The starting design is a 125-residue nanobody (VHH) set against a largely helical surface of a TetR family transcriptional regulator C-terminal domain-containing protein from an unclassified Rhodococcus. All structures and binding outcomes here are computer predictions, not measurements.

Target sequence, possibly a single domain: MAVFEARRYFEFAAGVFRALIEEGQRSGEIAPDRDPAAMGSLLLNTMMGMQLLARVEEGPDRLHRVIDAAIDSL

Starting nanobody: QVQLVESGGGLVQAGGSLRLACIASGRTVFLYNMAWFRQAPGKEREFVAAISVIDGSTYYGESVKGRFTISRDNAKNTVYLQMNRLKPEDTAVYFCAATPPLFYINTRANWYRFWGQGTQVTVSS

Folding the sequences together gives this model.
């Protein structure tokens, strides 16, 4: 993936996550004191890191624990 | 905390159609990529289709491409699988699955955190 194309996708995906966090705040599912931009970027970075780790993981256990932790932080 | 409930399975003649639905409920379900997998007796779970929460992109397994369509109704937190031109080899238990978004859609079952109980689809010849 070319560097400029990766940057564009990252910015797009972070924006989508930010908007999803904001929608969750409007619905009352996500605390209003969360910074949507920061939380969105953290979620994206966490998911990207898991995709790299998963190339060497045989089973799902660690990946699912990270997913649970990420969702619980919201 | 996430629950997925499938419906729409049943018995159908070869060449027929079925539409499966999966209703998602629980905290933050609007954040999740959704997918369908299937498992025939004696076989491993096979990827069928997925839809990305990020851009709505759809992905299909080779054996169903062109015949099955995944779609999502965000207002109802429901994902659908339209299955056309069904074949006996499509006979399986169909499972709805969900996981937080990934950089790209992952077709391995181990990546999906939440699973429904499955709905049986039987295609008679």
């Amino acid at each position: 993936m070319a560097v400029f194309e990766a940057r564009r996708y990252f910015e797009f995906a972070a924006g989508v996550f930010r908007a999803l966090i904001e929608e969750g705040q409007r619905s009352g599912e996500i605390a209003p004191d969360r910074d949507p931009a920061a939380m969105g970027s953290l979620l994206l970075n966490t998911m990207m890191g898991m995709q790299l780790l998963a190339r060497v993981e045989e089973g799902p256990d660690r990946l699912h624990r990270v997913i649970d932790a990420a969702i619980d932080s919201l | 905390q996430v629950q997925l409930v499938e419906s729409g399975g049943g018995l159908v003649q070869a060449g027929g159609s079925l539409r499966l639905a999966c209703i998602a409920s629980g905290r933050t379900v609007f954040l999740y990529n959704m997918a369908w997998f299937r498992q025939a007796p004696g076989k491993e779970r096979e990827f069928v289709a997925a839809i990305s929460v990020i851009d709505g992109s759809t992905y299909y397994g080779e054996s169903v491409k062109g015949r099955f369509t995944i779609s999502r109704d965000n207002a109802k937190n429901t994902v659908y699988l339209q299955m056309n031109r069904l074949k006996p080899e499509d006979t399986a238990v169909y499972f709805c699955a969900a996981t937080p978004p990934l950089f790209y859609i992952n077709t391995r079952a181990n990546w999906y955190r939440f699973w429904g109980q499955g709905t049986q689809v039987t295609v008679s010849s």

Numbering is sequential along each chain, with no antibody scheme. CDR1 lies against target Leu20, Glu29 and Ile30, and CDR2 meets the helix carrying Phe12 and Phe17. CDR3 covers a hydrophobic area around target Met47 and Ile67, with polar links to Gln51, His64 and Asp68.

## Trial 1: position 54

Mutating nanobody isoleucine 54 to leucine is predicted to be harmless but no help, so Ile54 stays. Leucine keeps target Val16 and Phe17 while losing Phe12 and Ala13, suggesting some latitude in hydrophobic shape here.

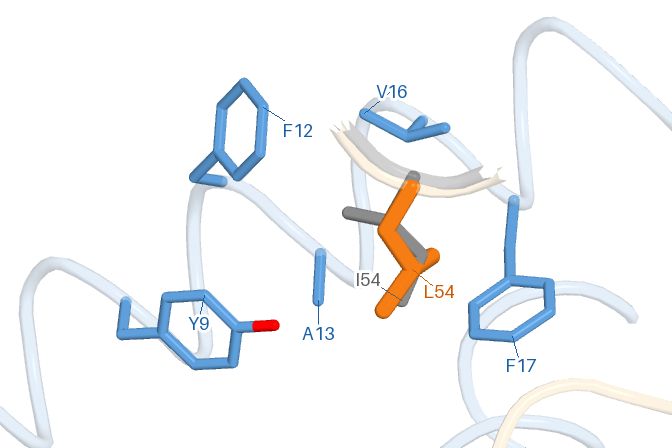
Isoleucine 54 to leucine near target Phe12, Val16 and Phe17, with the old side chain gray, the new orange and target residues blue. In every panel, a dashed line is a polar contact in that particular model; some don't hold up in repeat predictions, and the text doesn't count them.

## Trial 2: position 28

Changing threonine 28 to leucine is predicted to stabilize the complex. The backbone hydrogen bond to target Glu29 and the contact with Ile30 remain, and leucine adds packing against Glu29 and Leu74. A larger nonpolar side chain probably fills this spot better. Leu28 is carried forward.

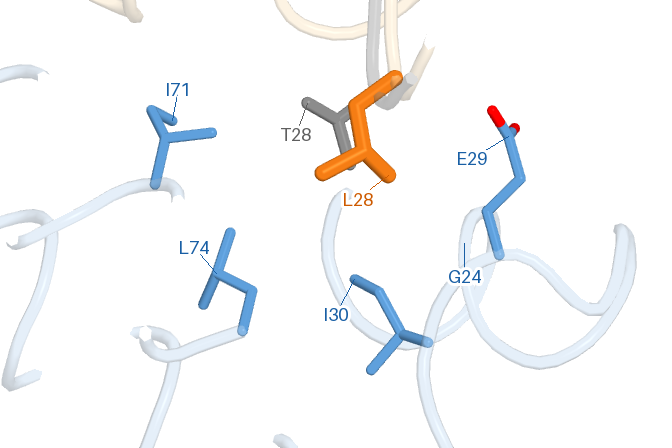
Threonine 28 to leucine beside target Glu29, Ile30 and Leu74.

## Trial 3: position 113

Replacing arginine 113 with valine is predicted to be very harmful. Arginine lies along target His64 and Ile67 and forms a salt bridge with Asp68. Valine has neither the reach nor the charge for that, although its own contacts are unknown because the mutant cannot be placed reliably.

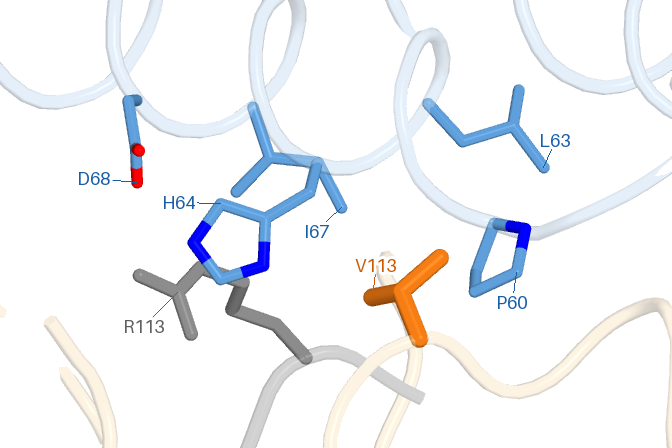
Arginine 113 to valine near target His64, Ile67 and Asp68.

## Trial 4: position 28

With leucine 28 changed to isoleucine, predicted affinity is about the same, and Leu28 stays. Isoleucine preserves the interactions with target Glu29 and Ile30 and trades Leu74 for Ile71, apparently an even hydrophobic exchange.

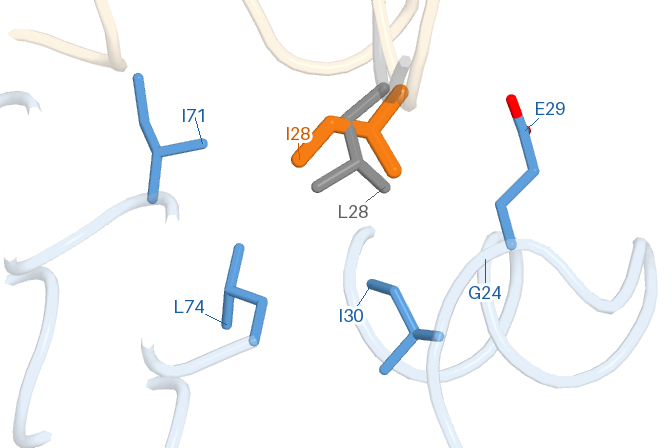
Leucine 28 to isoleucine among target Glu29, Ile30, Ile71 and Leu74.

## Trial 5: position 104

Tyrosine 104 to phenylalanine has a neutral predicted effect and is not kept. Tyrosine rests on target Gln51 and makes a backbone hydrogen bond to it, whereas phenylalanine only grazes Tyr9 and Gln51. The hydroxyl seems dispensable.

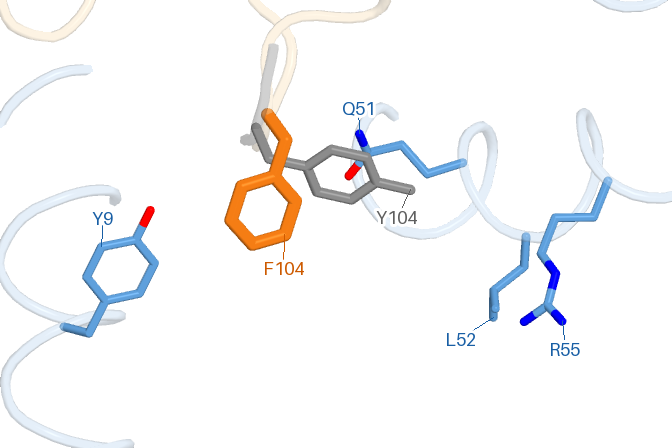
Tyrosine 104 to phenylalanine near target Tyr9 and Gln51.

## Trial 6: positions 104 and 111

Combining tyrosine 104 to phenylalanine with tryptophan 111 to phenylalanine increases predicted affinity. Phe104 keeps tyrosine's interactions with target Gln51 and adds Tyr9, Met47 and Met48. Residue 111 shifts from target Met50, Gln51 and Ala54 to Ala54 and Leu63.

Since Phe104 alone is neutral, the gain appears to need Phe111, by itself or in partnership. Perhaps the smaller ring lets CDR3 settle differently. Both mutations join the best design so far.

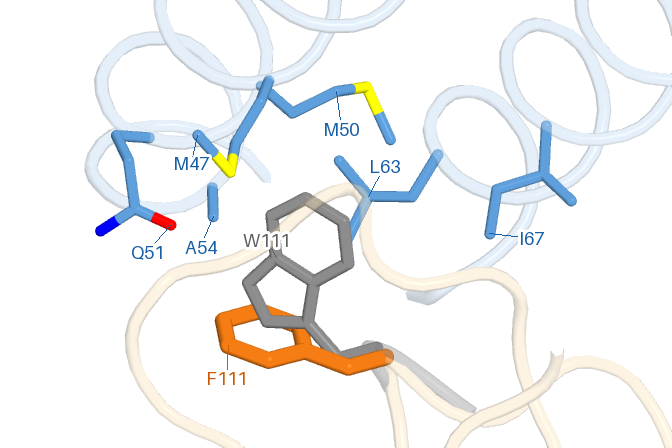
Tryptophan 111 to phenylalanine near target Met50, Gln51, Ala54 and Leu63.

## Trial 7: positions 27 and 32

Arginine 27 to lysine, together with tyrosine 32 to leucine, is predicted to destabilize the complex. Arginine hydrogen-bonds to the backbone of target Ile71 and Leu74, while lysine merely leans on Ile71. Leu32 loses tyrosine's faint contact with that same residue. The missing hydrogen bonds are a plausible cause, but either mutation could be responsible.

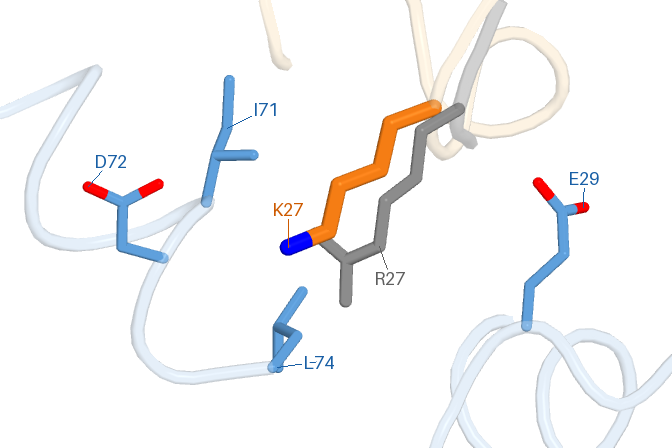
Arginine 27 to lysine beside target Ile71 and Leu74.

## Trial 8: position 113

Predicted affinity decreases when arginine 113 becomes lysine. Lysine still touches target His64 and Ile67 and forms the Asp68 salt bridge, so the local contacts offer little explanation. Arginine's broad guanidinium group may pair better with the carboxylate.

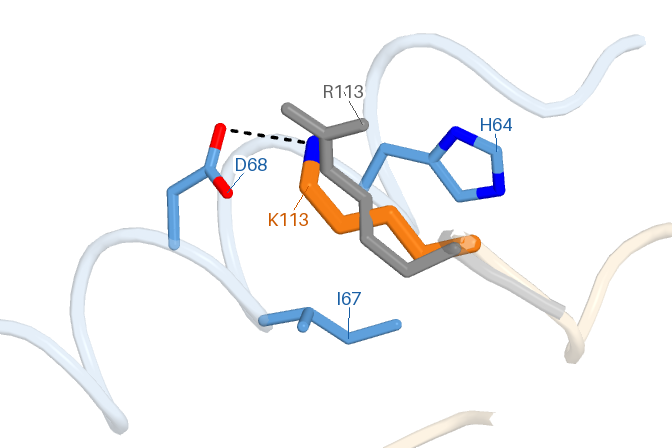
Arginine 113 to lysine with target His64, Ile67 and Asp68.

## Trial 9: position 32

For tyrosine 32 to arginine, the predicted effect is strongly negative. Tyrosine only brushes target Ile71 and arginine finds no lasting partner, a difference too small to explain the result. A charge may be costly beside this hydrophobic surface, or the ring may support the nanobody's loops.

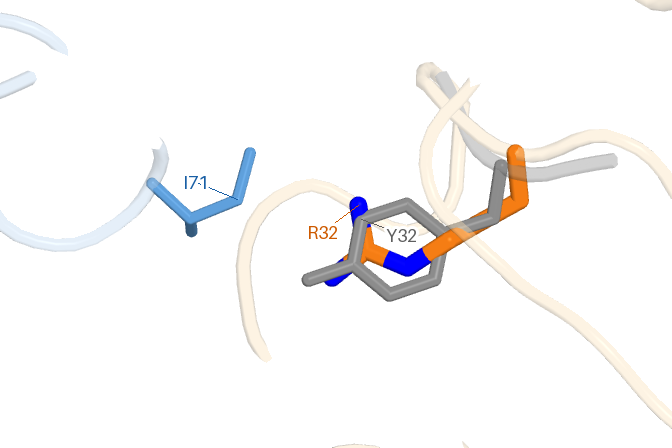
Tyrosine 32 to arginine near target Ile71.

## Trial 10: positions 28 and 31

Leucine 28 to phenylalanine plus leucine 31 to valine is predicted to destabilize the complex greatly. Phe28 adds target Ile71 but loses the backbone hydrogen bond to Glu29, while Val31 still meets target Leu20. Nanobody Arg27 also loses its bonds to the target backbone. The bulky ring may displace CDR1, though the two mutations cannot be separated.

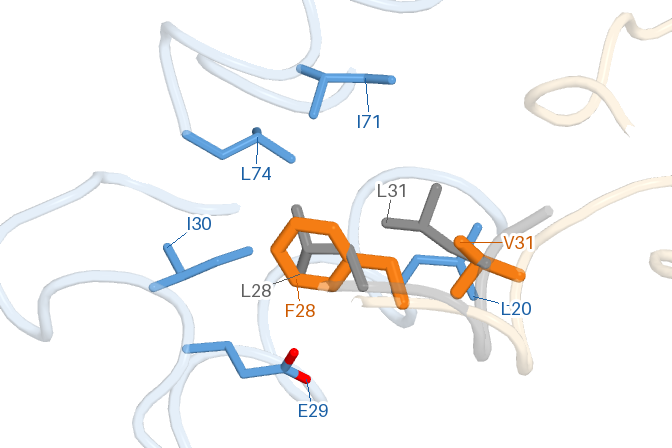
Leucine 28 to phenylalanine and leucine 31 to valine near target Leu20, Glu29 and Ile71.

## Trial 11: position 113

Changing arginine 113 to glutamine sharply decreases predicted affinity. Glutamine stays against target His64 and Ile67, but a hydrogen bond replaces the Asp68 salt bridge. Both uncharged replacements tried here cost more than lysine, which points to positive charge as the main requirement.

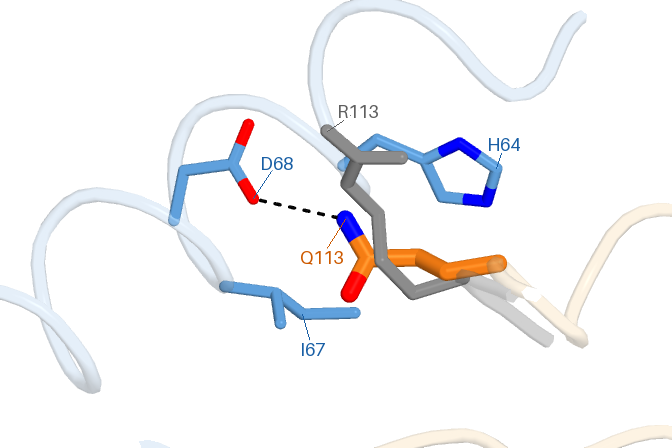
Arginine 113 to glutamine beside target His64, Ile67 and Asp68.

## Trial 12: position 54

Isoleucine 54 to proline is predicted to be harmful. Of target Phe12, Val16 and Phe17, only Val16 remains in contact. The tolerated leucine keeps Phe17, so reaching that ring may matter, and proline could also distort the CDR2 backbone.

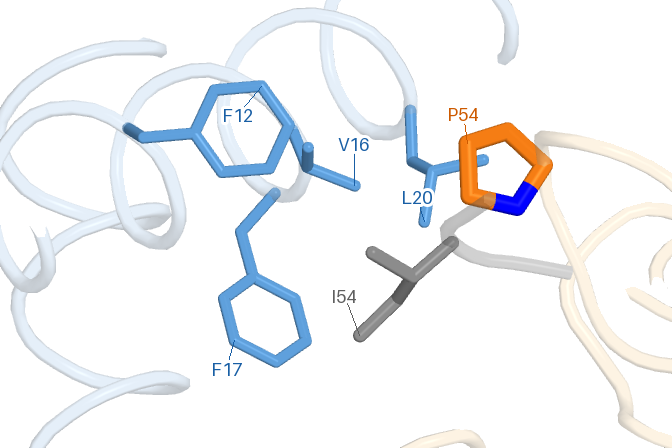
Isoleucine 54 to proline near target Phe12, Val16 and Phe17.

## Trial 13: position 30

Mutating phenylalanine 30 to valine has a negative predicted effect. The ring spans target Leu20, Glu23, Gly24 and Glu29, whereas valine just skims Leu20. It is probably too short to cover this surface.

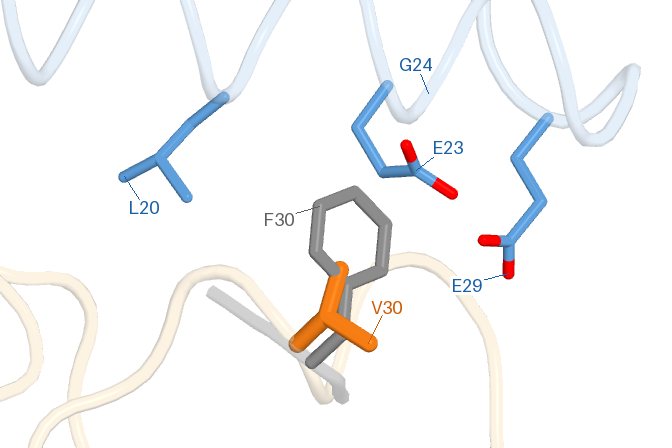
Phenylalanine 30 to valine with target Leu20, Glu23, Gly24 and Glu29.

## Trial 14: position 102

Leucine 102 to tyrosine is predicted to destabilize the complex. Leucine sits among target Leu43, Thr46 and Ile67, while tyrosine meets Met47 instead. Nanobody Phe103 loses target Met50 and Ile67 too, suggesting that the larger, more polar side chain rearranges the loop.

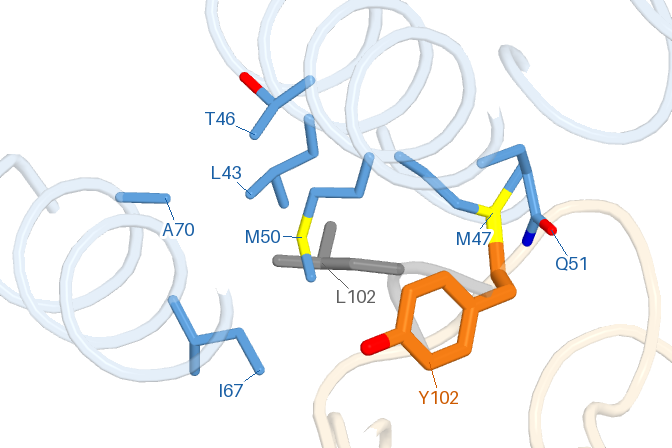
Leucine 102 to tyrosine among target Leu43, Thr46, Met47 and Ile67.

## Trial 15: position 26

When glycine 26 becomes arginine, predicted affinity decreases steeply. Either residue makes only glancing contact with target Glu29. However, nanobody Arg27 now engages Glu29 and gives up the backbone of target Ile71 and Leu74. Glycine may permit a loop shape that positions its neighbor.

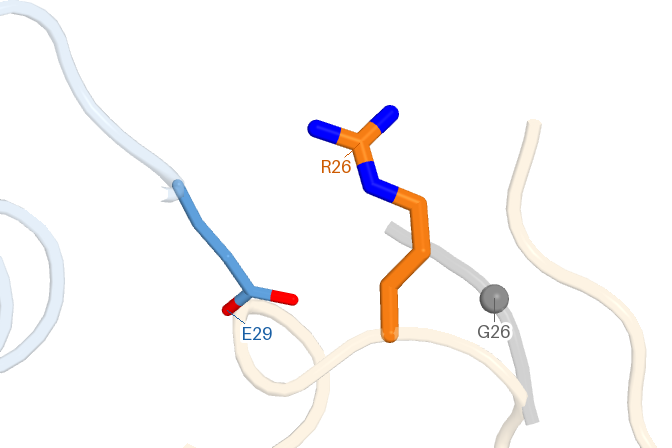
Glycine 26 to arginine near target Glu29.

## Trial 16: positions 52 and 104

Serine 52 to arginine with phenylalanine 104 to tyrosine leaves predicted affinity about level with the best design so far, and neither is kept. Residue 52 has no consistent target contact in either form. Tyr104 reproduces phenylalanine's interactions with target Tyr9, Met47, Met48 and Gln51, again suggesting that either ring will do.

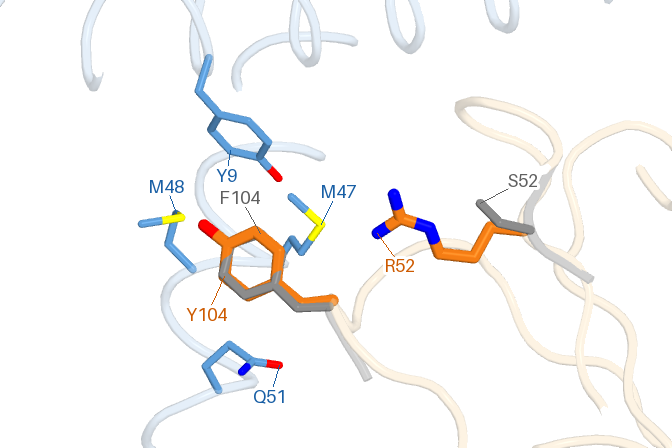
Phenylalanine 104 to tyrosine and serine 52 to arginine, with target Tyr9, Met47, Met48 and Gln51.

## Trial 17: position 112

Tyrosine 112 to valine is predicted to be helpful and is kept. Both residues make a backbone hydrogen bond to target His64, so the benefit is probably indirect. Nanobody Leu28 and Leu31 gain target Ile71, and Tyr32 gains target Ile67, while nanobody Phe30 and Ile54 shed some contacts. The smaller side chain may let the binder sit differently.

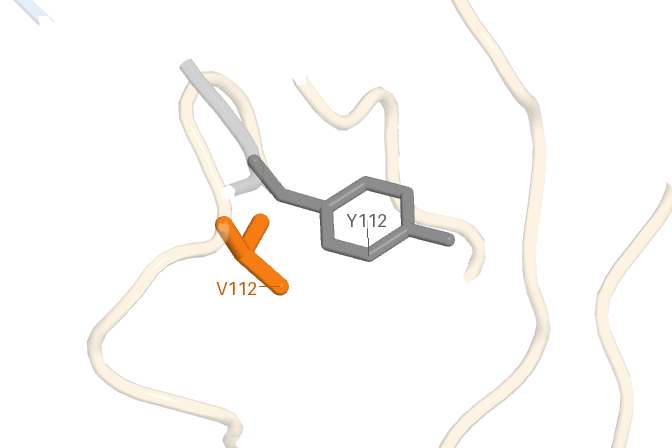
Tyrosine 112 to valine, with no target residue close enough to draw.

## What the predictions favor

The best design overall carries Leu28, Phe104, Phe111 and Val112, and its predicted binding is far better than the starting design's, with a confidently modelled interface.

Final nanobody: QVQLVESGGGLVQAGGSLRLACIASGRLVFLYNMAWFRQAPGKEREFVAAISVIDGSTYYGESVKGRFTISRDNAKNTVYLQMNRLKPEDTAVYFCAATPPLFFINTRANFVRFWGQGTQVTVSS

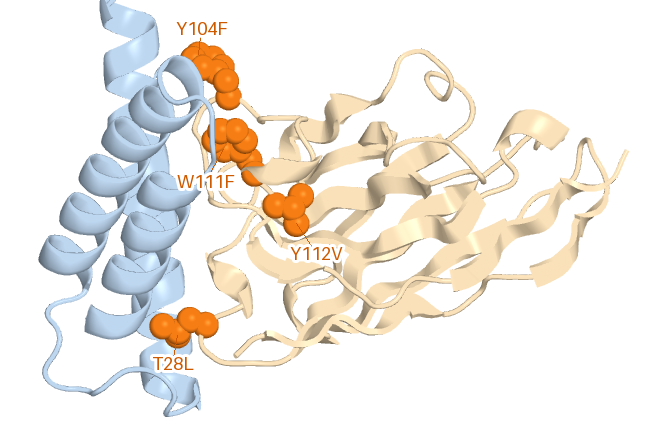
The final complex, with the target pale blue, the nanobody pale orange and the mutated side chains as orange spheres.

The predictions favor a fitted hydrophobic surface with polar anchors. Nanobody position 113 wants a positive charge against target Asp68, preferably arginine. In CDR1, Arg27 bonds to the backbone of target Ile71 and Leu74, and every variant that loses those bonds fares worse, although none changes Arg27 alone. Around it, the favored residues are glycine at 26, leucine or isoleucine at 28, phenylalanine at 30 and tyrosine at 32.

In CDR2, isoleucine or leucine at 54 suits the patch around target Phe17. CDR3 does best with leucine at 102, either phenylalanine or tyrosine at 104 beside target Gln51, and the smaller phenylalanine and valine at 111 and 112.

The predictions argue against an uncharged residue at 113, arginine at 26 or 32, valine at 30, proline at 54 and tyrosine at 102. They also disfavor Lys27 with Leu32, and Phe28 with Val31, each tried only as a pair.